A tyrosine in one of the target's loops offers a binder two things at once: an aromatic ring to lean on and a backbone to pair with. The target is a bacterial SET domain-containing protein, and its partner here is an 84-residue minibinder.

Target sequence: MSPRFVTRSSSIHGKGVFAAVDIPAEEILIEYSGKRITSQQAERLHGNNSETGHTFLFSVNEKFLIDGNTGGNSSRWFNHSCAPNCQAQVHVNINGDERKDKVLIESLRPIRAGEELTYDYGLDLPPPHSKRLKKIWECRCGAKNCTGTLLKPRKPAAKKGAAKTSVRKTKA

Starting binder: SERRRRELIRQIRAVKKEMVLTKQAYKRQMAANERALKGEGPKGRKPLGMMKRPDPEAQKRYTKKKMRMLMRKKMRLMRELKRA

Structure prediction before any mutation:
Amino acid sequence: MSPRFVTRSSSIHGKGVFAAVDIPAEEILIEYSGKRITSQQAERLHGNNSETGHTFLFSVNEKFLIDGNTGGNSSRWFNHSCAPNCQAQVHVNINGDERKDKVLIESLRPIRAGEELTYDYGLDLPPPHSKRLKKIWECRCGAKNCTGTLLKPRKPAAKKGAAKTSVRKTKA
Amino acid sequence: SERRRRELIRQIRAVKKEMVLTKQAYKRQMAANERALKGEGPKGRKPLGMMKRPDPEAQKRYTKKKMRMLMRKKMRLMRELKRA
Repeated sequence: MSPRFVTRSSSIHGKGVFAAVDIPAEEILIEYSGKRITSQQAERLHGNNSETGHTFLFSVNEKFLIDGNTGGNSSRWFNHSCAPNCQAQVHVNINGDERKDKVLIESLRPIRAGEELTYDYGLDLPPPHSKRLKKIWECRCGAKNCTGTLLKPRKPAAKKGAAKTSVRKTKA
Repeated sequence: SERRRRELIRQIRAVKKEMVLTKQAYKRQMAANERALKGEGPKGRKPLGMMKRPDPEAQKRYTKKKMRMLMRKKMRLMRELKRA
């Protein structure tokens, strides 16, 4: 069977994965494979990865992540794009076993051979996103809607409307 | 035959169960996304380091598509059960 993907140098970032053949829309391409770890294990192993500018961790559900750096496949080399041609989605196990939920990467549209395969990483951290953090997570995908960072823009948190703090004086 | 009817009933139950699980997983994921937007980690813990997550809008589209597919499958199986 001929490979559908090839990993090579990318103008977006480091390595990238490219279509070797034409790919139809809405087709499952590859599983994001790797070692399944708990949130506690991820914190112990990767707790300060916010300063590295890259991550192979994929959140699967409330209990588990996949570490694509261990026992993974070429899916770990798919780059982020602000206007991607693929999406990564969690497919829930048919029997409700959360240990067996999967992350699958799927095409969003027809993709011609030679195109780089990308998805939105969904790096969604609470604001504010400092200039330093945005630079660490710089995005060079070239999309016209790109903000220059992998960090998703956030709506400000809604204020809680229950308290009348503006009319109350705090003791000084 | 009776064996075919029993198999169809089993398959219909499995589809119904998958529909419930799909809705529950979507609700859990949307609740987790809302907590993350407020700067809260799960159960009051700090957020883990940088991790990839599914896009909430993409997850919504996927969930709708899957529910439609499951509904069509359920209806087909019910029609087959009627003939068996």

That tyrosine is Tyr121. The binder meets the target with two helices and a connecting loop, which pairs with the backbones of target Tyr121, Leu57 and Ser59. All structures are computed, and each edit's effect is read from a predicted interface rather than measured. Every mutant is made from the best design so far, the parent.

## Mutant 1: position 39

Problem: Does p.Gly39Val strengthen or weaken the predicted complex?

Solution: It does neither, so the parent stays. The binder's loop glycine only grazes target Pro126, and valine finds no lasting partner, although the pose shifts.

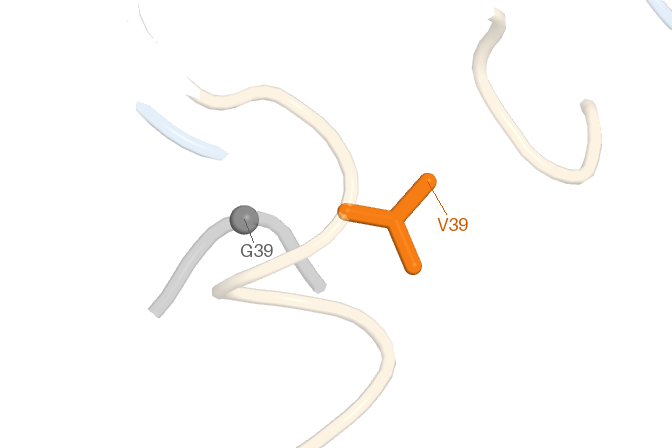
p.Gly39Val, with the old binder overlaid on the new pose: old side chains are gray, new ones orange and target residues blue, though none is near enough here. The close-ups each come from a single predicted structure, whose polar contacts are dashed; a bond that most other predictions lack is treated as absent in the text.

## Mutant 2: positions 37 and 53

Problem: Consider p.Leu37Ala with p.Arg53Met. Do they raise, lower or preserve predicted binding?

Solution: They lower it. Binder Arg53 hydrogen-bonds to the backbones of target Tyr121 and Asp124, whereas methionine, in a shifted pose, rests against Gln89 and Val90. Those lost bonds probably matter more than binder Leu37's faint contact.

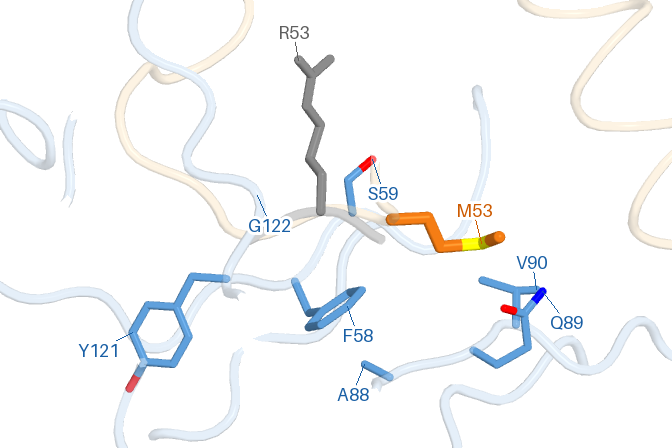
p.Arg53Met among target Gln89, Val90 and Tyr121.

## Mutant 3: positions 37 and 39

Problem: What's the predicted effect of p.Leu37Met with p.Gly39Ser on binding?

Solution: Neutral. The old residues merely brush target Asp124 and Pro126, and neither replacement holds a contact. The parent stays.

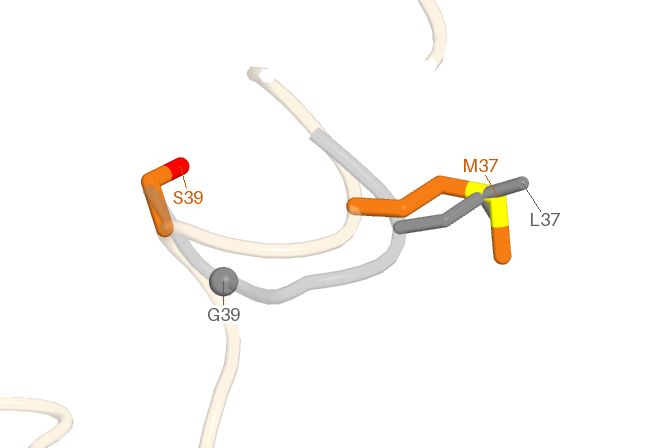
p.Leu37Met and p.Gly39Ser, old binder overlaid on the new pose, with no target residue nearby.

## Mutant 4: positions 18 and 62

Problem: Do p.Glu18Leu and p.Tyr62Thr strengthen or weaken the modelled complex?

Solution: They do neither. In the binder's first helix, leucine touches target Ile94 as glutamate does. In the second, threonine trades target His91 for Gln89 and a hydrogen bond to Gln87. Neither edit is kept.

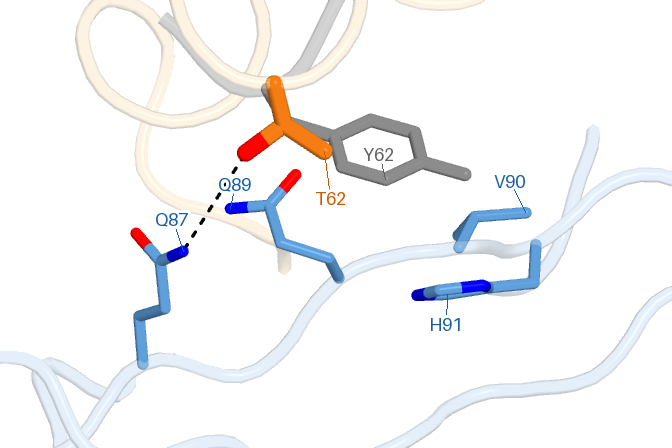
p.Tyr62Thr beside target Gln87, Gln89 and His91.

## Mutant 5: position 62

Problem: Consider p.Tyr62Val alone. Does it raise, lower or preserve computed binding?

Solution: It preserves it. Valine sits against target Gln89 instead of His91, suggesting that this parent does not need the aromatic ring. With nothing gained, tyrosine stays.

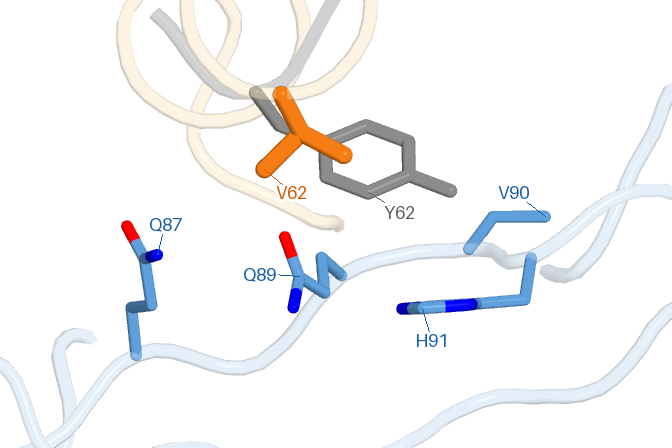
p.Tyr62Val beside target Gln89 and His91.

## Mutant 6: positions 49 and 50

Problem: How do p.Gly49Val and p.Met50Ala affect predicted binding?

Solution: Positively, and this becomes the parent. Where glycine hardly reaches the target, valine nestles against its Ala42, Glu43, His46 and Leu57. Alanine gives up much of methionine's packing but retains target Trp137 and backbone hydrogen bonds to Asn49 and Thr55. The pose shifts, and binder Met51 pairs with the backbone of target Asp124. Valine's new nonpolar surface plausibly helps, but the edits are not tested apart.

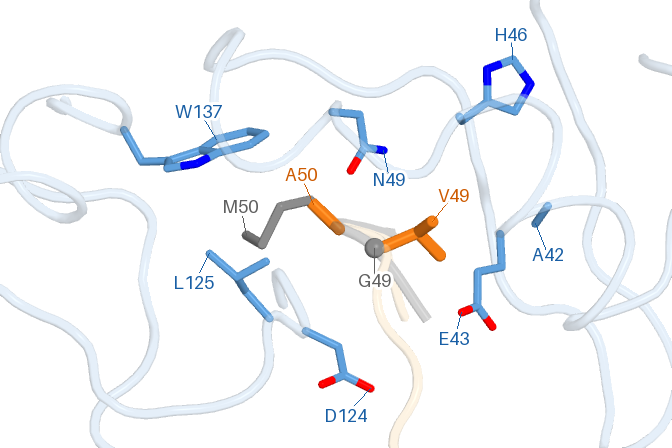
p.Gly49Val and p.Met50Ala with target Ala42, Glu43, His46 and Trp137.

## Mutant 7: positions 47 and 51

Problem: Do p.Pro47Leu and p.Met51Arg strengthen or weaken the predicted complex?

Solution: They weaken it. The binder adopts a different pose, with leucine on target Ala42, His46 and Leu57, the patch that binder Val49 covers in the parent. Arginine loses methionine's packing against target Leu57 and Leu65, and switches backbone partner from Asp124 to Tyr121. A charge may suit those leucines poorly, or losing proline may loosen the loop.

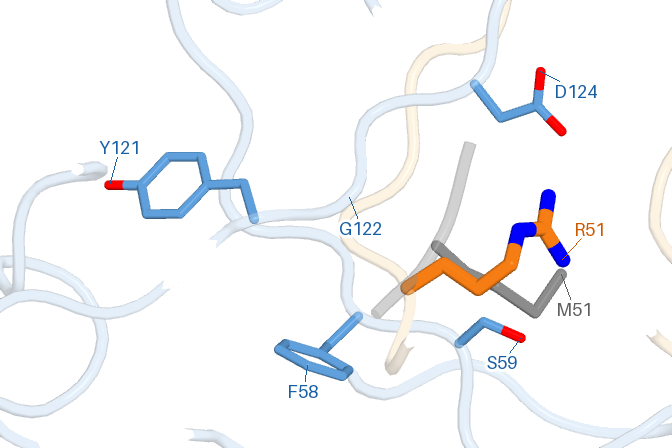
p.Met51Arg near target Ser59, Tyr121 and Asp124, old binder overlaid on the new pose.

## Mutant 8: positions 37 and 51

Problem: Consider p.Leu37Tyr with p.Met51Phe. Is predicted binding raised, lowered or preserved?

Solution: Preserved. Phenylalanine, hydrophobic like methionine, keeps target Leu57 and Leu65 and the backbone bond to Asp124. Tyrosine engages target Arg154 and Lys155 more than leucine does, without a net benefit. The parent stays.

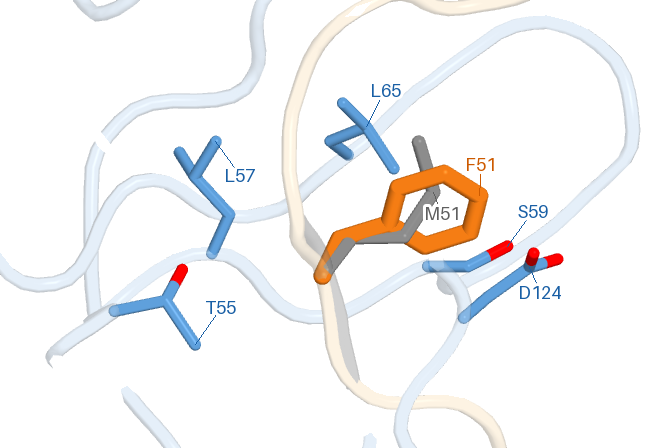
p.Met51Phe with target Leu57, Ser59, Leu65 and Asp124.

## Mutant 9: positions 49 and 53

Problem: What's the expected effect of p.Val49Ser with p.Arg53Tyr on binding?

Solution: Negative. Serine replaces valine's packing with hydrogen bonds to the backbones of target Ala42 and His46. Tyrosine keeps the backbone pairing with target Tyr121 but loses arginine's salt bridge to Asp124, and binder Met51 loses its bond to that aspartate too. Either edit could be responsible.

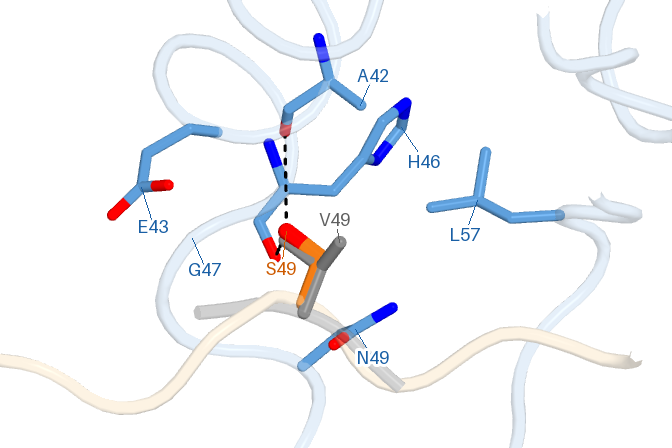
p.Val49Ser facing target Ala42, Glu43, His46 and Leu57.

## Mutant 10: position 55

Problem: Does p.Asp55Lys strengthen or weaken the computed complex?

Solution: It strengthens it, giving a new parent. The binder's aspartate only skims target Ala88, and in the starting design it lies near the like charge of target Asp120. Lysine forms a salt bridge with Asp120 and lies against it and Gly122. This single edit earns the credit, probably through charge complementarity, though contacts also change elsewhere.

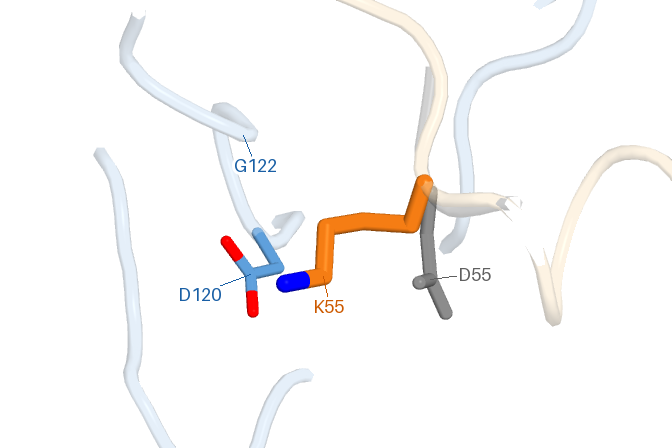
p.Asp55Lys beside target Asp120 and Gly122.

## Mutant 11: positions 18 and 56

Problem: Consider p.Glu18Ala with p.Pro56Gln. Do they raise, lower or preserve modelled binding?

Solution: They lower it. The shorter alanine all but loses target Ile94. Neither proline nor glutamine has a steady target contact, so any effect there is presumably indirect, perhaps on the start of the second helix. Binder Lys46 also loses its salt bridge to target Asp124.

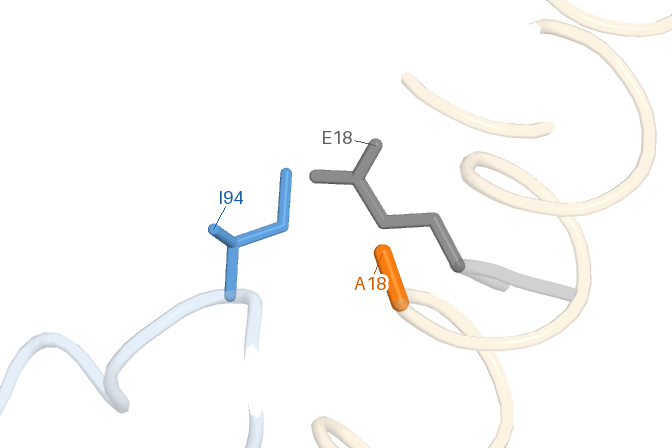
p.Glu18Ala next to target Ile94.

## Mutant 12: positions 43 and 52

Problem: What's the predicted effect of p.Lys43Phe with p.Lys52Ile on binding?

Solution: Neutral, so the parent stays. Isoleucine drops lysine's hydrogen bonds to target Tyr32 and Tyr119, but fits against Phe58, Tyr119 and Tyr121 with the backbone pairing intact. Phenylalanine brings an idle position onto target Ser39, Glu62, Lys63 and Leu65, while binder Lys46 loses target Asp124. Gains and losses may cancel.

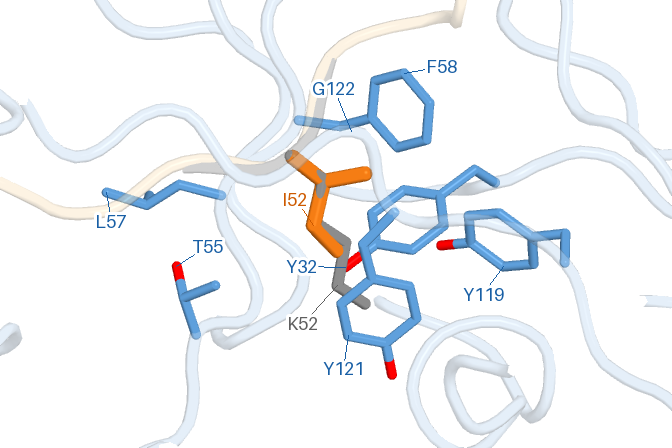
p.Lys52Ile among target Tyr32, Phe58, Tyr119 and Tyr121.

## Mutant 13: positions 52 and 66

Problem: Do p.Lys52Ile and p.Lys66Leu strengthen or weaken the predicted complex?

Solution: They strengthen it, and both carry forward. Isoleucine again swaps lysine's side-chain hydrogen bonds for a nonpolar fit against target Phe58, Tyr119 and Tyr121. Binder position 66 only grazes the target either way, but nearby Lys65 and Arg68 gain contacts with target Glu106 and Glu26, respectively. Since isoleucine also appears in the previous, neutral mutant, it cannot take sole credit.

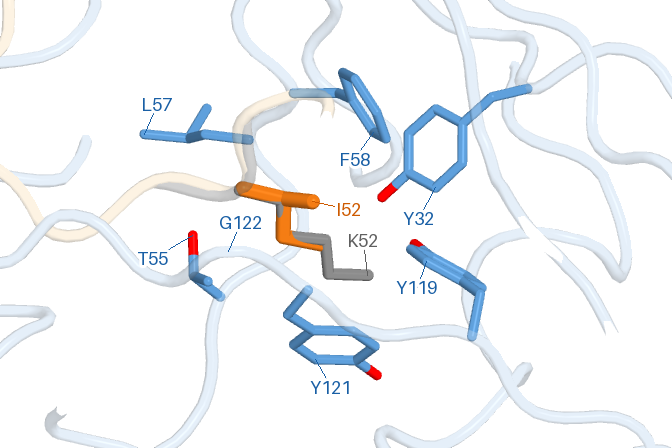
p.Lys52Ile with target Leu57, Phe58, Tyr119 and Tyr121.

## Mutant 14: positions 50 and 62

Problem: Consider p.Ala50Gln with p.Tyr62Met. Do they raise, lower or preserve predicted binding?

Solution: They lower it sharply. Glutamine leaves alanine's place by target Leu125 and Trp137 and takes up the aromatic and backbone contacts that binder Ile52 makes in the parent, suggesting that the loop slips out of register. Methionine exchanges target Gln89 and His91 for Ile28. Which edit drives the shift is unresolved.

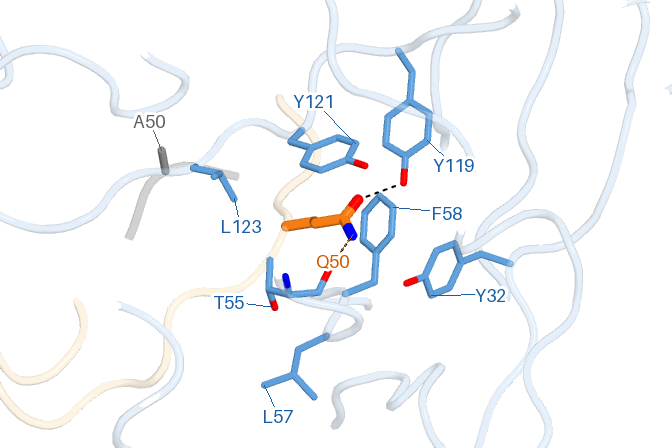
p.Ala50Gln near target Phe58, Tyr119 and Tyr121, old binder overlaid on the new pose.

## Mutant 15: positions 21 and 61

Problem: What's the computed effect of p.Leu21Arg with p.Arg61Lys on binding?

Solution: Strongly negative. The new arginine exchanges leucine's hydrophobic contact with target Ile94 for hydrogen bonds to the backbones of Ile94 and Asn95. The lysine loses binder Arg61's hydrogen bond to target Gln87 and its packing against Leu108. Both helices may lose a foothold, though their shares cannot be separated.

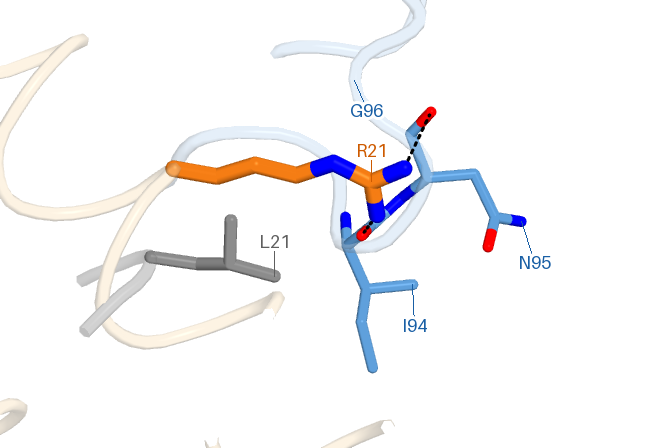
p.Leu21Arg beside target Ile94, Asn95 and Gly96.

## Mutant 16: positions 52 and 54

Problem: Do p.Ile52Phe and p.Pro54Glu strengthen or weaken the modelled complex?

Solution: They weaken it. Phenylalanine keeps the backbone pairing and reaches target Tyr32 and Leu123, but loses Tyr119. Glutamate holds target Val90 while giving up proline's contact with Phe58. The larger ring may fit less well, or the loop may miss proline's rigidity.

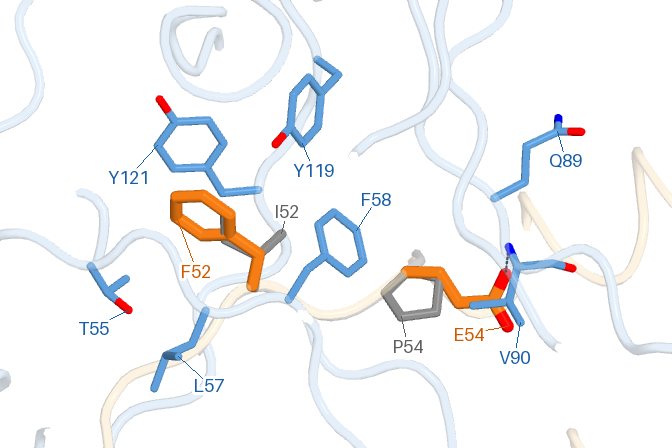
p.Ile52Phe and p.Pro54Glu with target Phe58, Val90, Tyr119 and Tyr121.

## What the predictions favor

The best design is mutant 13, carrying p.Gly49Val, p.Met50Ala, p.Lys52Ile, p.Asp55Lys and p.Lys66Leu. Its interface is confidently predicted and ranks far above the starting one.

Final binder: SERRRRELIRQIRAVKKEMVLTKQAYKRQMAANERALKGEGPKGRKPLVAMIRPKPEAQKRYTKKLMRMLMRKKMRLMRELKRA

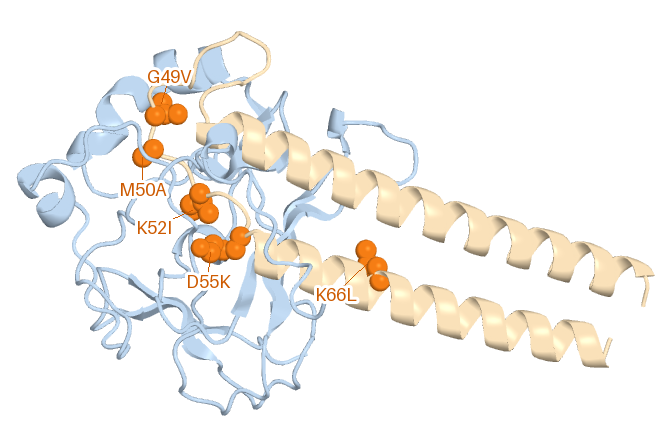
The final complex, target pale blue and binder pale orange, with side chains that differ from the start as orange spheres.

The predictions favor an interface built on binder positions 49 to 55, whose backbone pairs with target Leu57, Ser59, Tyr121 and Asp124. Along this loop they favor valine at 49 together with a small alanine at 50, a hydrophobic methionine or phenylalanine at 51, and isoleucine at 52 against the target's aromatic rings, at least alongside leucine at 66. Positive charges at 53 and 55 match target Asp124 and Asp120, with proline retained between them.

On the helices, the favored design keeps hydrophobic Leu21 against target Ile94, and Arg61 reaching target Gln87 and Leu108. Binder positions 37 and 39 appear tolerant, as does 62 in the starting design. Avoid an acid at 55, and treat serine at 49, glutamine at 50, arginine at 21 or 51, and replacements of Arg53, Pro54 or Arg61 with caution: each appears in a pair of edits predicted to weaken binding.